Fitting an antibody around an arginine on a WYL domain

An arginine on a helix marks this site on a WYL domain-containing protein from Alphaproteobacteria. In the starting antibody Fv, acidic and basic side chains both crowd around it.

Target sequence: MTFYTIKEAIRAGCRLKLSLPDSERIVEPHVLGRDRRGKTLLRAYQVSGPADDGAPWKVFDVDRIEHAVENGGRFDHPRPGYRPNDRSMTGGIIERL

Starting design: VH: EVQLQQSGPELVKPGASVKISCKASGYDFIRSEIHWVKQSHGKSLEWVGYTRAVFNTVGYNQKFKSKATLTLDNSSRTAYMELRSLTSEDSAVYYCVRDWNSIFSGDKFYWGQGTTLTVSS VL: DIKMTQSPSSMYASLGERVTITCKASQGIDNDVSWFQQKPGKSPKTLIYRASNLKDGVPSRFSGSGSGQDYSLTISSLEYEDMGIYYCLQDFTPPYTFGAGTKLELK

Co-folded model of the target and the binder:
Amino acid sequence: MTFYTIKEAIRAGCRLKLSLPDSERIVEPHVLGRDRRGKTLLRAYQVSGPADDGAPWKVFDVDRIEHAVENGGRFDHPRPGYRPNDRSMTGGIIERL
Amino acid sequence: EVQLQQSGPELVKPGASVKISCKASGYDFIRSEIHWVKQSHGKSLEWVGYTRAVFNTVGYNQKFKSKATLTLDNSSRTAYMELRSLTSEDSAVYYCVRDWNSIFSGDKFYWGQGTTLTVSS
Amino acid sequence: DIKMTQSPSSMYASLGERVTITCKASQGIDNDVSWFQQKPGKSPKTLIYRASNLKDGVPSRFSGSGSGQDYSLTISSLEYEDMGIYYCLQDFTPPYTFGAGTKLELK
Repeated sequence: MTFYTIKEAIRAGCRLKLSLPDSERIVEPHVLGRDRRGKTLLRAYQVSGPADDGAPWKVFDVDRIEHAVENGGRFDHPRPGYRPNDRSMTGGIIERL
Repeated sequence: EVQLQQSGPELVKPGASVKISCKASGYDFIRSEIHWVKQSHGKSLEWVGYTRAVFNTVGYNQKFKSKATLTLDNSSRTAYMELRSLTSEDSAVYYCVRDWNSIFSGDKFYWGQGTTLTVSS
Repeated sequence: DIKMTQSPSSMYASLGERVTITCKASQGIDNDVSWFQQKPGKSPKTLIYRASNLKDGVPSRFSGSGSGQDYSLTISSLEYEDMGIYYCLQDFTPPYTFGAGTKLELK
């Protein structure tokens, strides 16, 4: 459910509200893939939520996302710094913009 | 009503190129992808690649990357597949297939009527 | 690339019989499986998407099930109009790949 929602939001260019155990955030999902061990990762640009630094690019462990829902509409372009060939996705890219 | 109308059958000589069109109507074009599928006589279906209107993304099966060029004209809601350096191995029925984004519609895969390509000397 | 191993390659069945066709993926595909029916001379018709969702307008005798690598299409009671070739497809990640097909013939 969460995995499929994220995958389809990337295809549609839609923002997501992600609920994690201790926080919520709104992100623009860019790349969904896996690391070498098969862990599912989401590369996303955070547009609101915890302001713990000035680093809007985040990588999420999809298994730790409790809920993902459409929120905040669509984004018009990939964010600056988007890398379609995300090197952290060493287990393969599942979906990208 | 959703329609995918493909261009008509093609009979061509080896070495030529052909451009097959797939015109879409009756849906939100920006929320979908157009995929291309090859069906050879006596063989299963092979995915060629896709075009996605969002961010103008194009993706290929590496098997077809040197053979096919996929393009999308958003203004006319038409997807194109160009096949080049044709050989008899390229003779097949080619389908365009619309894949809806299920977040918005929940509906998946609508197949065009197919375009028969015959490459003969 | 993800291989979809479909079985059987062909089968005969009687009217009213319960029919099951299987596809095994070479890796987990998180239910991103679709099933298609193709009648002679026609384009494929979508039956099932995301492993178990019945496409609008498809008779309820069709159903899909499975998870991980193992997926099935079931026809609860075979009818004359169900003859044709059935294909599975993984749309988990490109390149998308089809099963080799199952030819279903009336006994």

That arginine is Arg11. Antibody residues carry H: or L: for the heavy or light chain, target residues have no prefix, and numbering runs sequentially along each chain. All structures and binding effects here are computed, and only experiments could confirm them. Each candidate is built on, and compared with, the best design so far, initially the starting design.

1. Q: What does H:Asp99Leu/H:Ser102Asp do in CDR-H3? A: Predicted affinity is far lower, and no reliable complex emerges. Leucine cannot keep H:Asp99's salt bridge to Arg11. H:Ser102 hydrogen-bonds to Tyr4 and Glu8, so aspartate there would put acid beside acid. Either change could be responsible.

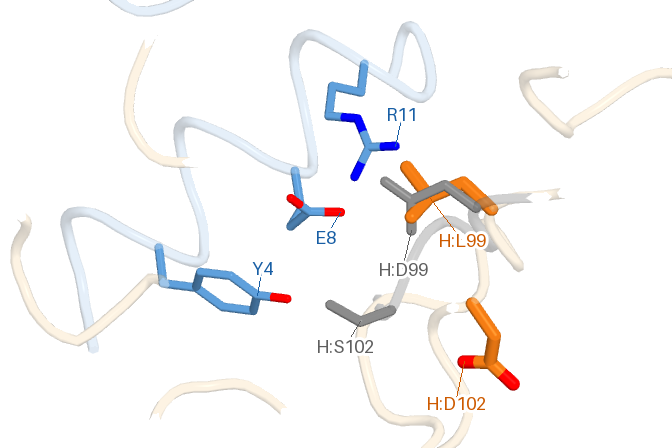
H:Asp99Leu/H:Ser102Asp overlaid on the earlier pose near Tyr4, Glu8 and Arg11, with old side chains gray, new ones orange and target residues blue. Dashes in these pictures mark polar contacts in a single prediction; the text goes by what most predictions agree on, which may be fewer bonds.

2. Q: How does H:Asp99Glu fare? A: It ranks far worse, with no dependable binding arrangement. Glutamate keeps the charge but is one carbon longer, which suggests that pairing with Arg11, or shaping the loop, depends on aspartate's exact reach.

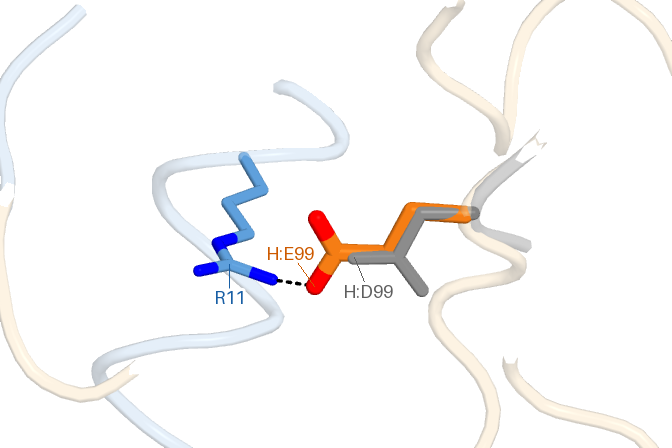
H:Asp99Glu beside Arg11.

3. Q: What comes of H:Phe55Thr/L:Thr93Ser? A: Computed binding goes down sharply, and the pose becomes uncertain. In CDR-H2, H:Phe55 rests against Gly13, the Phe75 to Pro78 loop and Leu97. In CDR-L3, L:Thr93 leans on Ile94 and hydrogen-bonds to the Ile93 and Ile94 backbone. Both replacements remove nonpolar surface, and their effects cannot be separated.

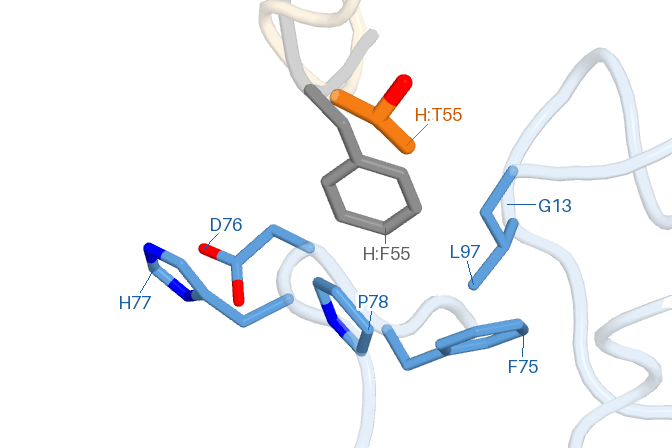
H:Phe55Thr with Gly13, Phe75 to Pro78, and Leu97.

4. Q: What happens with H:Val54Asp in CDR-H2? A: It is predicted to bind far more weakly, without a trustworthy pose. The valine sits against Ala12, whose methyl group probably offers a charged side chain nothing in return for shedding water.

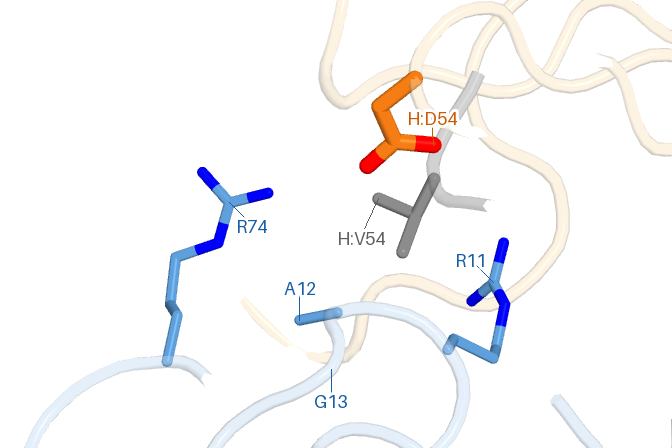
H:Val54Asp overlaid on the earlier pose near Arg11, Ala12, Gly13 and Arg74.

5. Q: What is the effect of H:Lys108Ile in CDR-H3? A: The candidate ranks far worse and cannot be placed reliably on the target. The lysine lies near the like charge of Arg11, so removing it might seem helpful. The contacts do not explain this result.

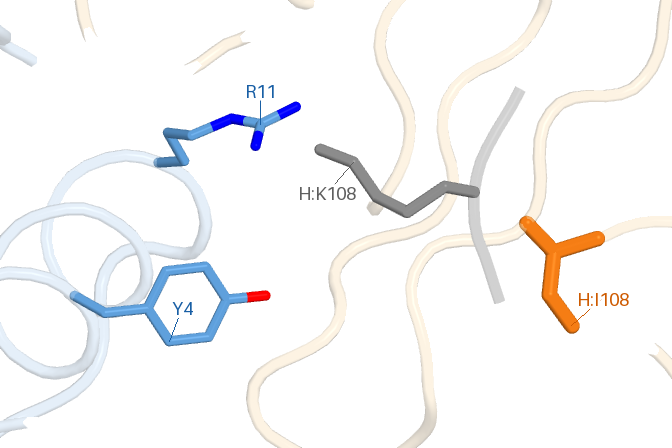
H:Lys108Ile with Tyr4 and Arg11.

6. Q: What about L:Arg50Gly/L:Pro94Ile? A: Predicted affinity is much lower, and the model settles on no clear complex. Glycine gives up the CDR-L2 side chain that lies against Tyr4. L:Pro94 only grazes Ile94, but its ring may help shape CDR-L3. Either loss could matter.

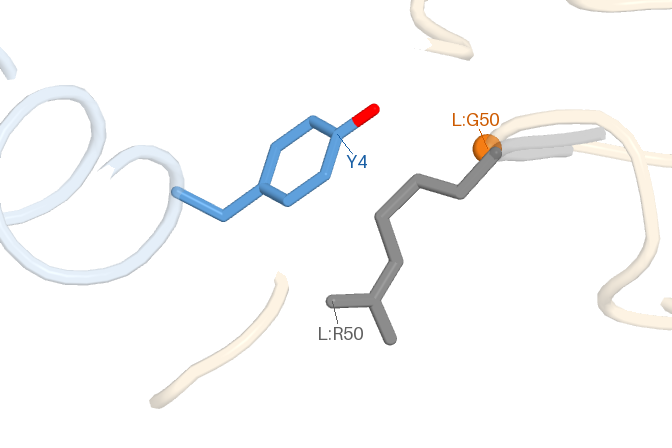
L:Arg50Gly beside Tyr4.

7. Q: Where does H:Phe55Gly lead? A: It is predicted to bind much worse, with no credible pose. This time position 55 changes alone, so the ring's broad contact with the Phe75 to Pro78 loop and Leu97 looks like an anchor.

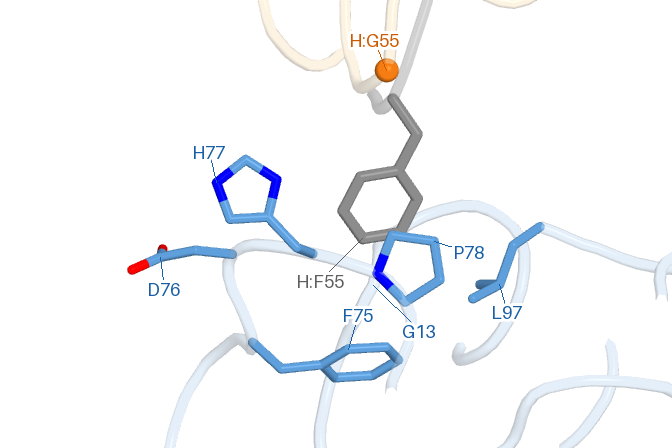
H:Phe55Gly overlaid on the earlier pose near Gly13, Phe75 to Pro78, and Leu97.

8. Q: How does H:Asn101Asp play out in CDR-H3? A: Computed binding goes down steeply, leaving the arrangement unresolved. The asparagine touches Ala12 and hydrogen-bonds to the Glu8 backbone. Aspartate has a similar shape, but cannot donate that bond and brings negative charge toward Glu8, which may be costly in this design.

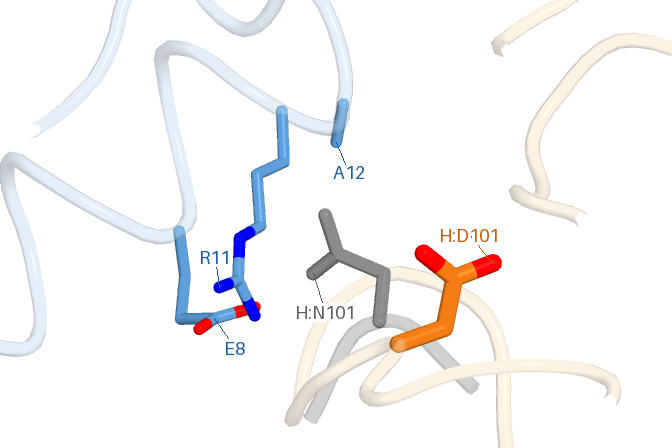
H:Asn101Asp with Glu8, Arg11 and Ala12.

9. Q: What does L:Phe92Trp do in CDR-L3? A: It ranks far worse, and no convincing complex forms in the model. The phenylalanine contacts Phe3 and Ile94 while its backbone hydrogen-bonds to Lys7. Tryptophan's larger rings may not fit that space.

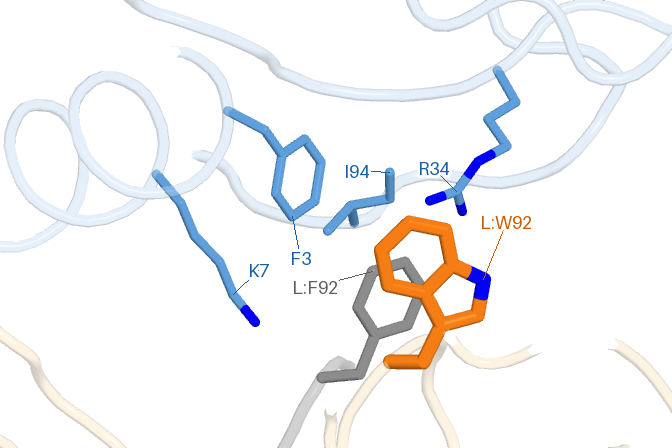
L:Phe92Trp with Phe3, Lys7, Arg34 and Ile94.

10. Q: What follows from H:Trp100Tyr/L:Thr93Phe? A: The pair is predicted to bind more tightly and becomes the best design so far. H:Trp100 only brushes Arg11, and the tyrosine makes no lasting target contact. L:Phe93 trades threonine's hydrogen bonds for packing against Arg34, Gly92 and Ile94. Elsewhere, H:Thr57 and H:Val58 gain hydrogen bonds to Leu97 and Arg96, while packing on Phe3, Tyr4 and Ile94 by other residues loosens. The new ring plausibly helps, but neither replacement is tested alone.

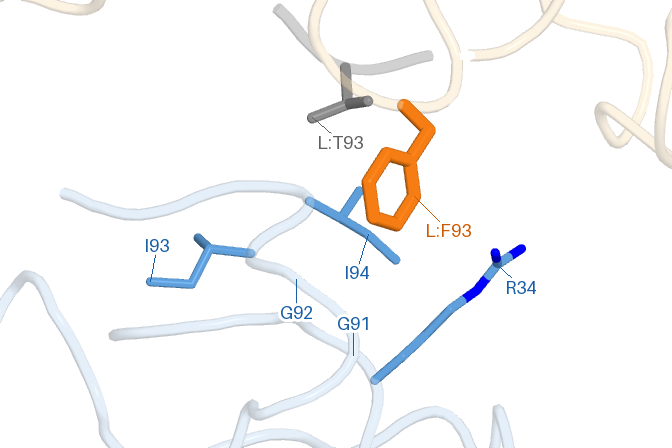
L:Thr93Phe with Arg34 and Gly91 to Ile94.

11. Q: How does L:Asp30Lys fare in CDR-L1? A: Predicted affinity is higher, and the replacement is carried forward. By now the aspartate hardly reaches Phe3, whereas lysine packs against it, probably because its long hydrocarbon stem suits an aromatic face. L:Phe92 regains contact with Ile94 but loses its backbone hydrogen bond to Lys7.

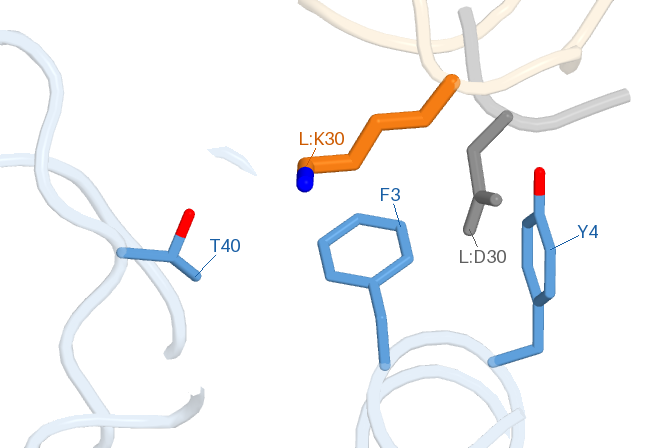
L:Asp30Lys with Phe3, Tyr4 and Thr40.

12. Q: What happens with L:Lys30Asp/L:Phe93Asn? A: The candidate is predicted to bind far worse, and its placement is unreliable. It gives up the lysine on Phe3 and the ring against Arg34 and Gly92 to Ile94. Candidate 10 holds its pose with L:Asp30 and differs only at L:93, so the small, polar asparagine probably accounts for the lost pose.

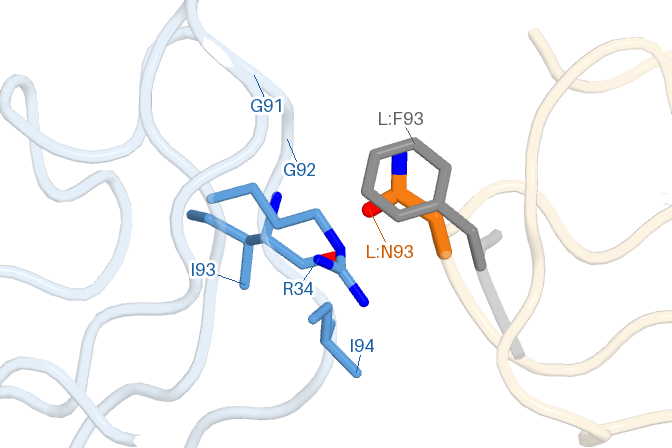
L:Phe93Asn with Arg34 and Gly91 to Ile94.

13. Q: What comes of H:Phe55Ile? A: It is predicted to bind more weakly. Isoleucine keeps Pro78 and Leu97 but loses Gly13, Phe75, Asp76 and His77, while H:Ile103 picks up Ala9. Being hydrophobic seems insufficient here, as the branched side chain covers less than the flat ring.

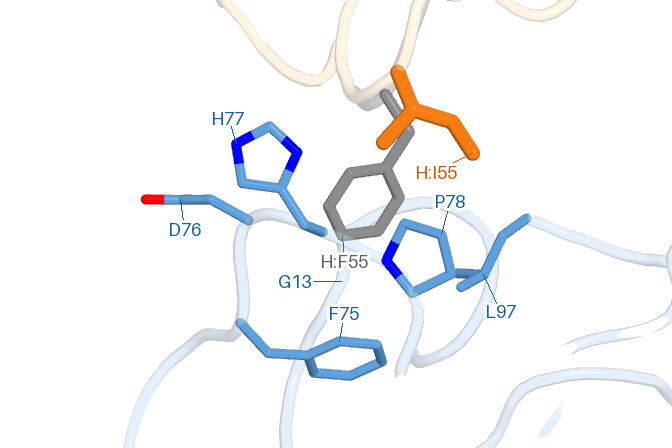
H:Phe55Ile with Gly13, Phe75 to Pro78, and Leu97.

14. Q: What is the effect of H:Asn101Asp/L:Asp32Glu? A: It ranks about the same, and neither replacement is kept. H:Asp101 loses asparagine's backbone hydrogen bond to Glu8 and its packing on Glu8 and Arg11, and sits near Glu8's like charge. In CDR-L1, L:Glu32 keeps the salt bridge to Lys7 and adds contact with Phe3. The changes may offset each other, or this design may tolerate H:Asp101 better than the starting design does in candidate 8.

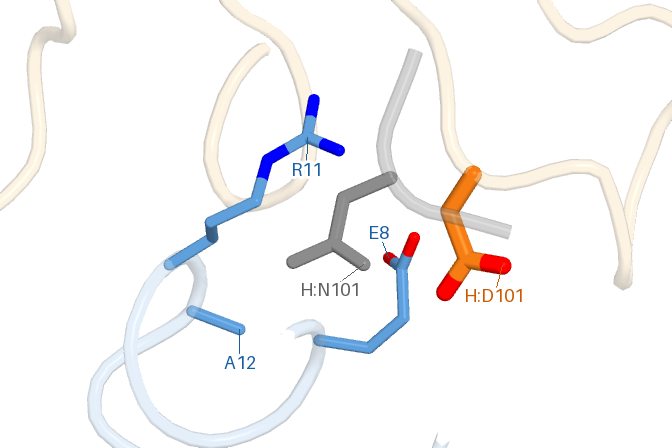
H:Asn101Asp with Glu8, Arg11 and Ala12.

15. Q: Where does H:Val54Tyr lead? A: Computed binding goes up, making this the best design so far. Valine contacts Ala12, while tyrosine reaches Gly13 and Arg74 and hydrogen-bonds to the Phe75 backbone. New hydrogen bonds also link H:Ile30 to Arg74 and H:Ser102 to Glu8, though H:Phe55 leaves Gly13. Unlike aspartate in candidate 4, tyrosine offers a broad uncharged surface with a polar tip, which seems to suit this loop.

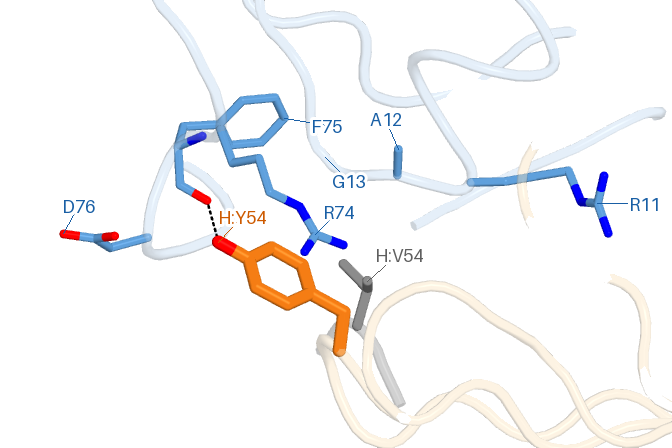
H:Val54Tyr with Arg11 to Gly13 and Arg74 to Asp76.

16. Q: What does H:Phe55Arg/L:Arg50Gly do? A: It ranks far worse and yields no dependable pose. A flexible, charged side chain replaces the ring against Phe75 to Pro78 and Leu97, and glycine removes the side chain resting on Tyr4. Both appear unfavorable, but their shares are unknown.

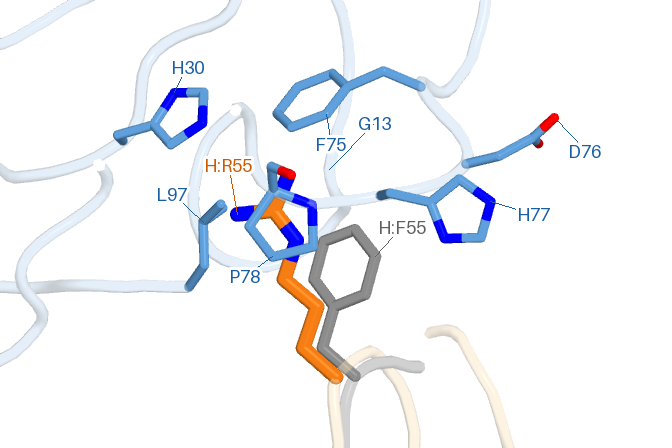
H:Phe55Arg overlaid on the earlier pose near Gly13, His30, Phe75 to Pro78, and Leu97.

The overall best is candidate 15, carrying H:Val54Tyr/H:Trp100Tyr/L:Asp30Lys/L:Thr93Phe. It is predicted to bind far better than the starting design, with a confidently modelled interface.

Final design: VH: EVQLQQSGPELVKPGASVKISCKASGYDFIRSEIHWVKQSHGKSLEWVGYTRAYFNTVGYNQKFKSKATLTLDNSSRTAYMELRSLTSEDSAVYYCVRDYNSIFSGDKFYWGQGTTLTVSS VL: DIKMTQSPSSMYASLGERVTITCKASQGIKNDVSWFQQKPGKSPKTLIYRASNLKDGVPSRFSGSGSGQDYSLTISSLEYEDMGIYYCLQDFFPPYTFGAGTKLELK

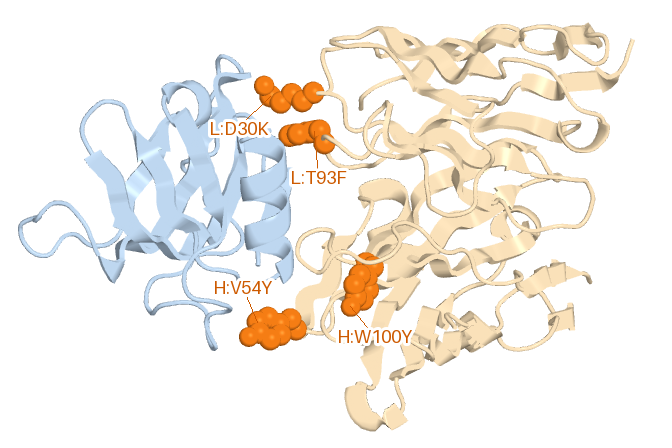
The whole final complex, with the target pale blue, the binder pale orange and side chains that differ from the start as orange spheres.

So what does this target want? The predictions favor a charged core flanked by aromatic rings. Arg11 pairs with H:Glu33 and H:Asp99, where the short acid is preferred. Lys7 pairs with L:Asp32, and Glu95 with H:Arg52. On one flank, H:Tyr54 and H:Phe55 cover the Arg74 to Pro78 loop and Leu97. On the other, L:Phe92 and the long stem of L:Lys30 meet Phe3, while L:Phe93 covers Arg34, Gly92 and Ile94. Beside Glu8, neutral hydrogen bonders at H:101 and H:102 look safest.

The predictions disfavor smaller side chains at H:55, aspartate at H:54, asparagine at L:93 and tryptophan at L:92. They also favor keeping H:Lys108 despite its like-charged neighbor and, less certainly, L:Arg50 against Tyr4, since that arginine is only ever changed alongside another residue.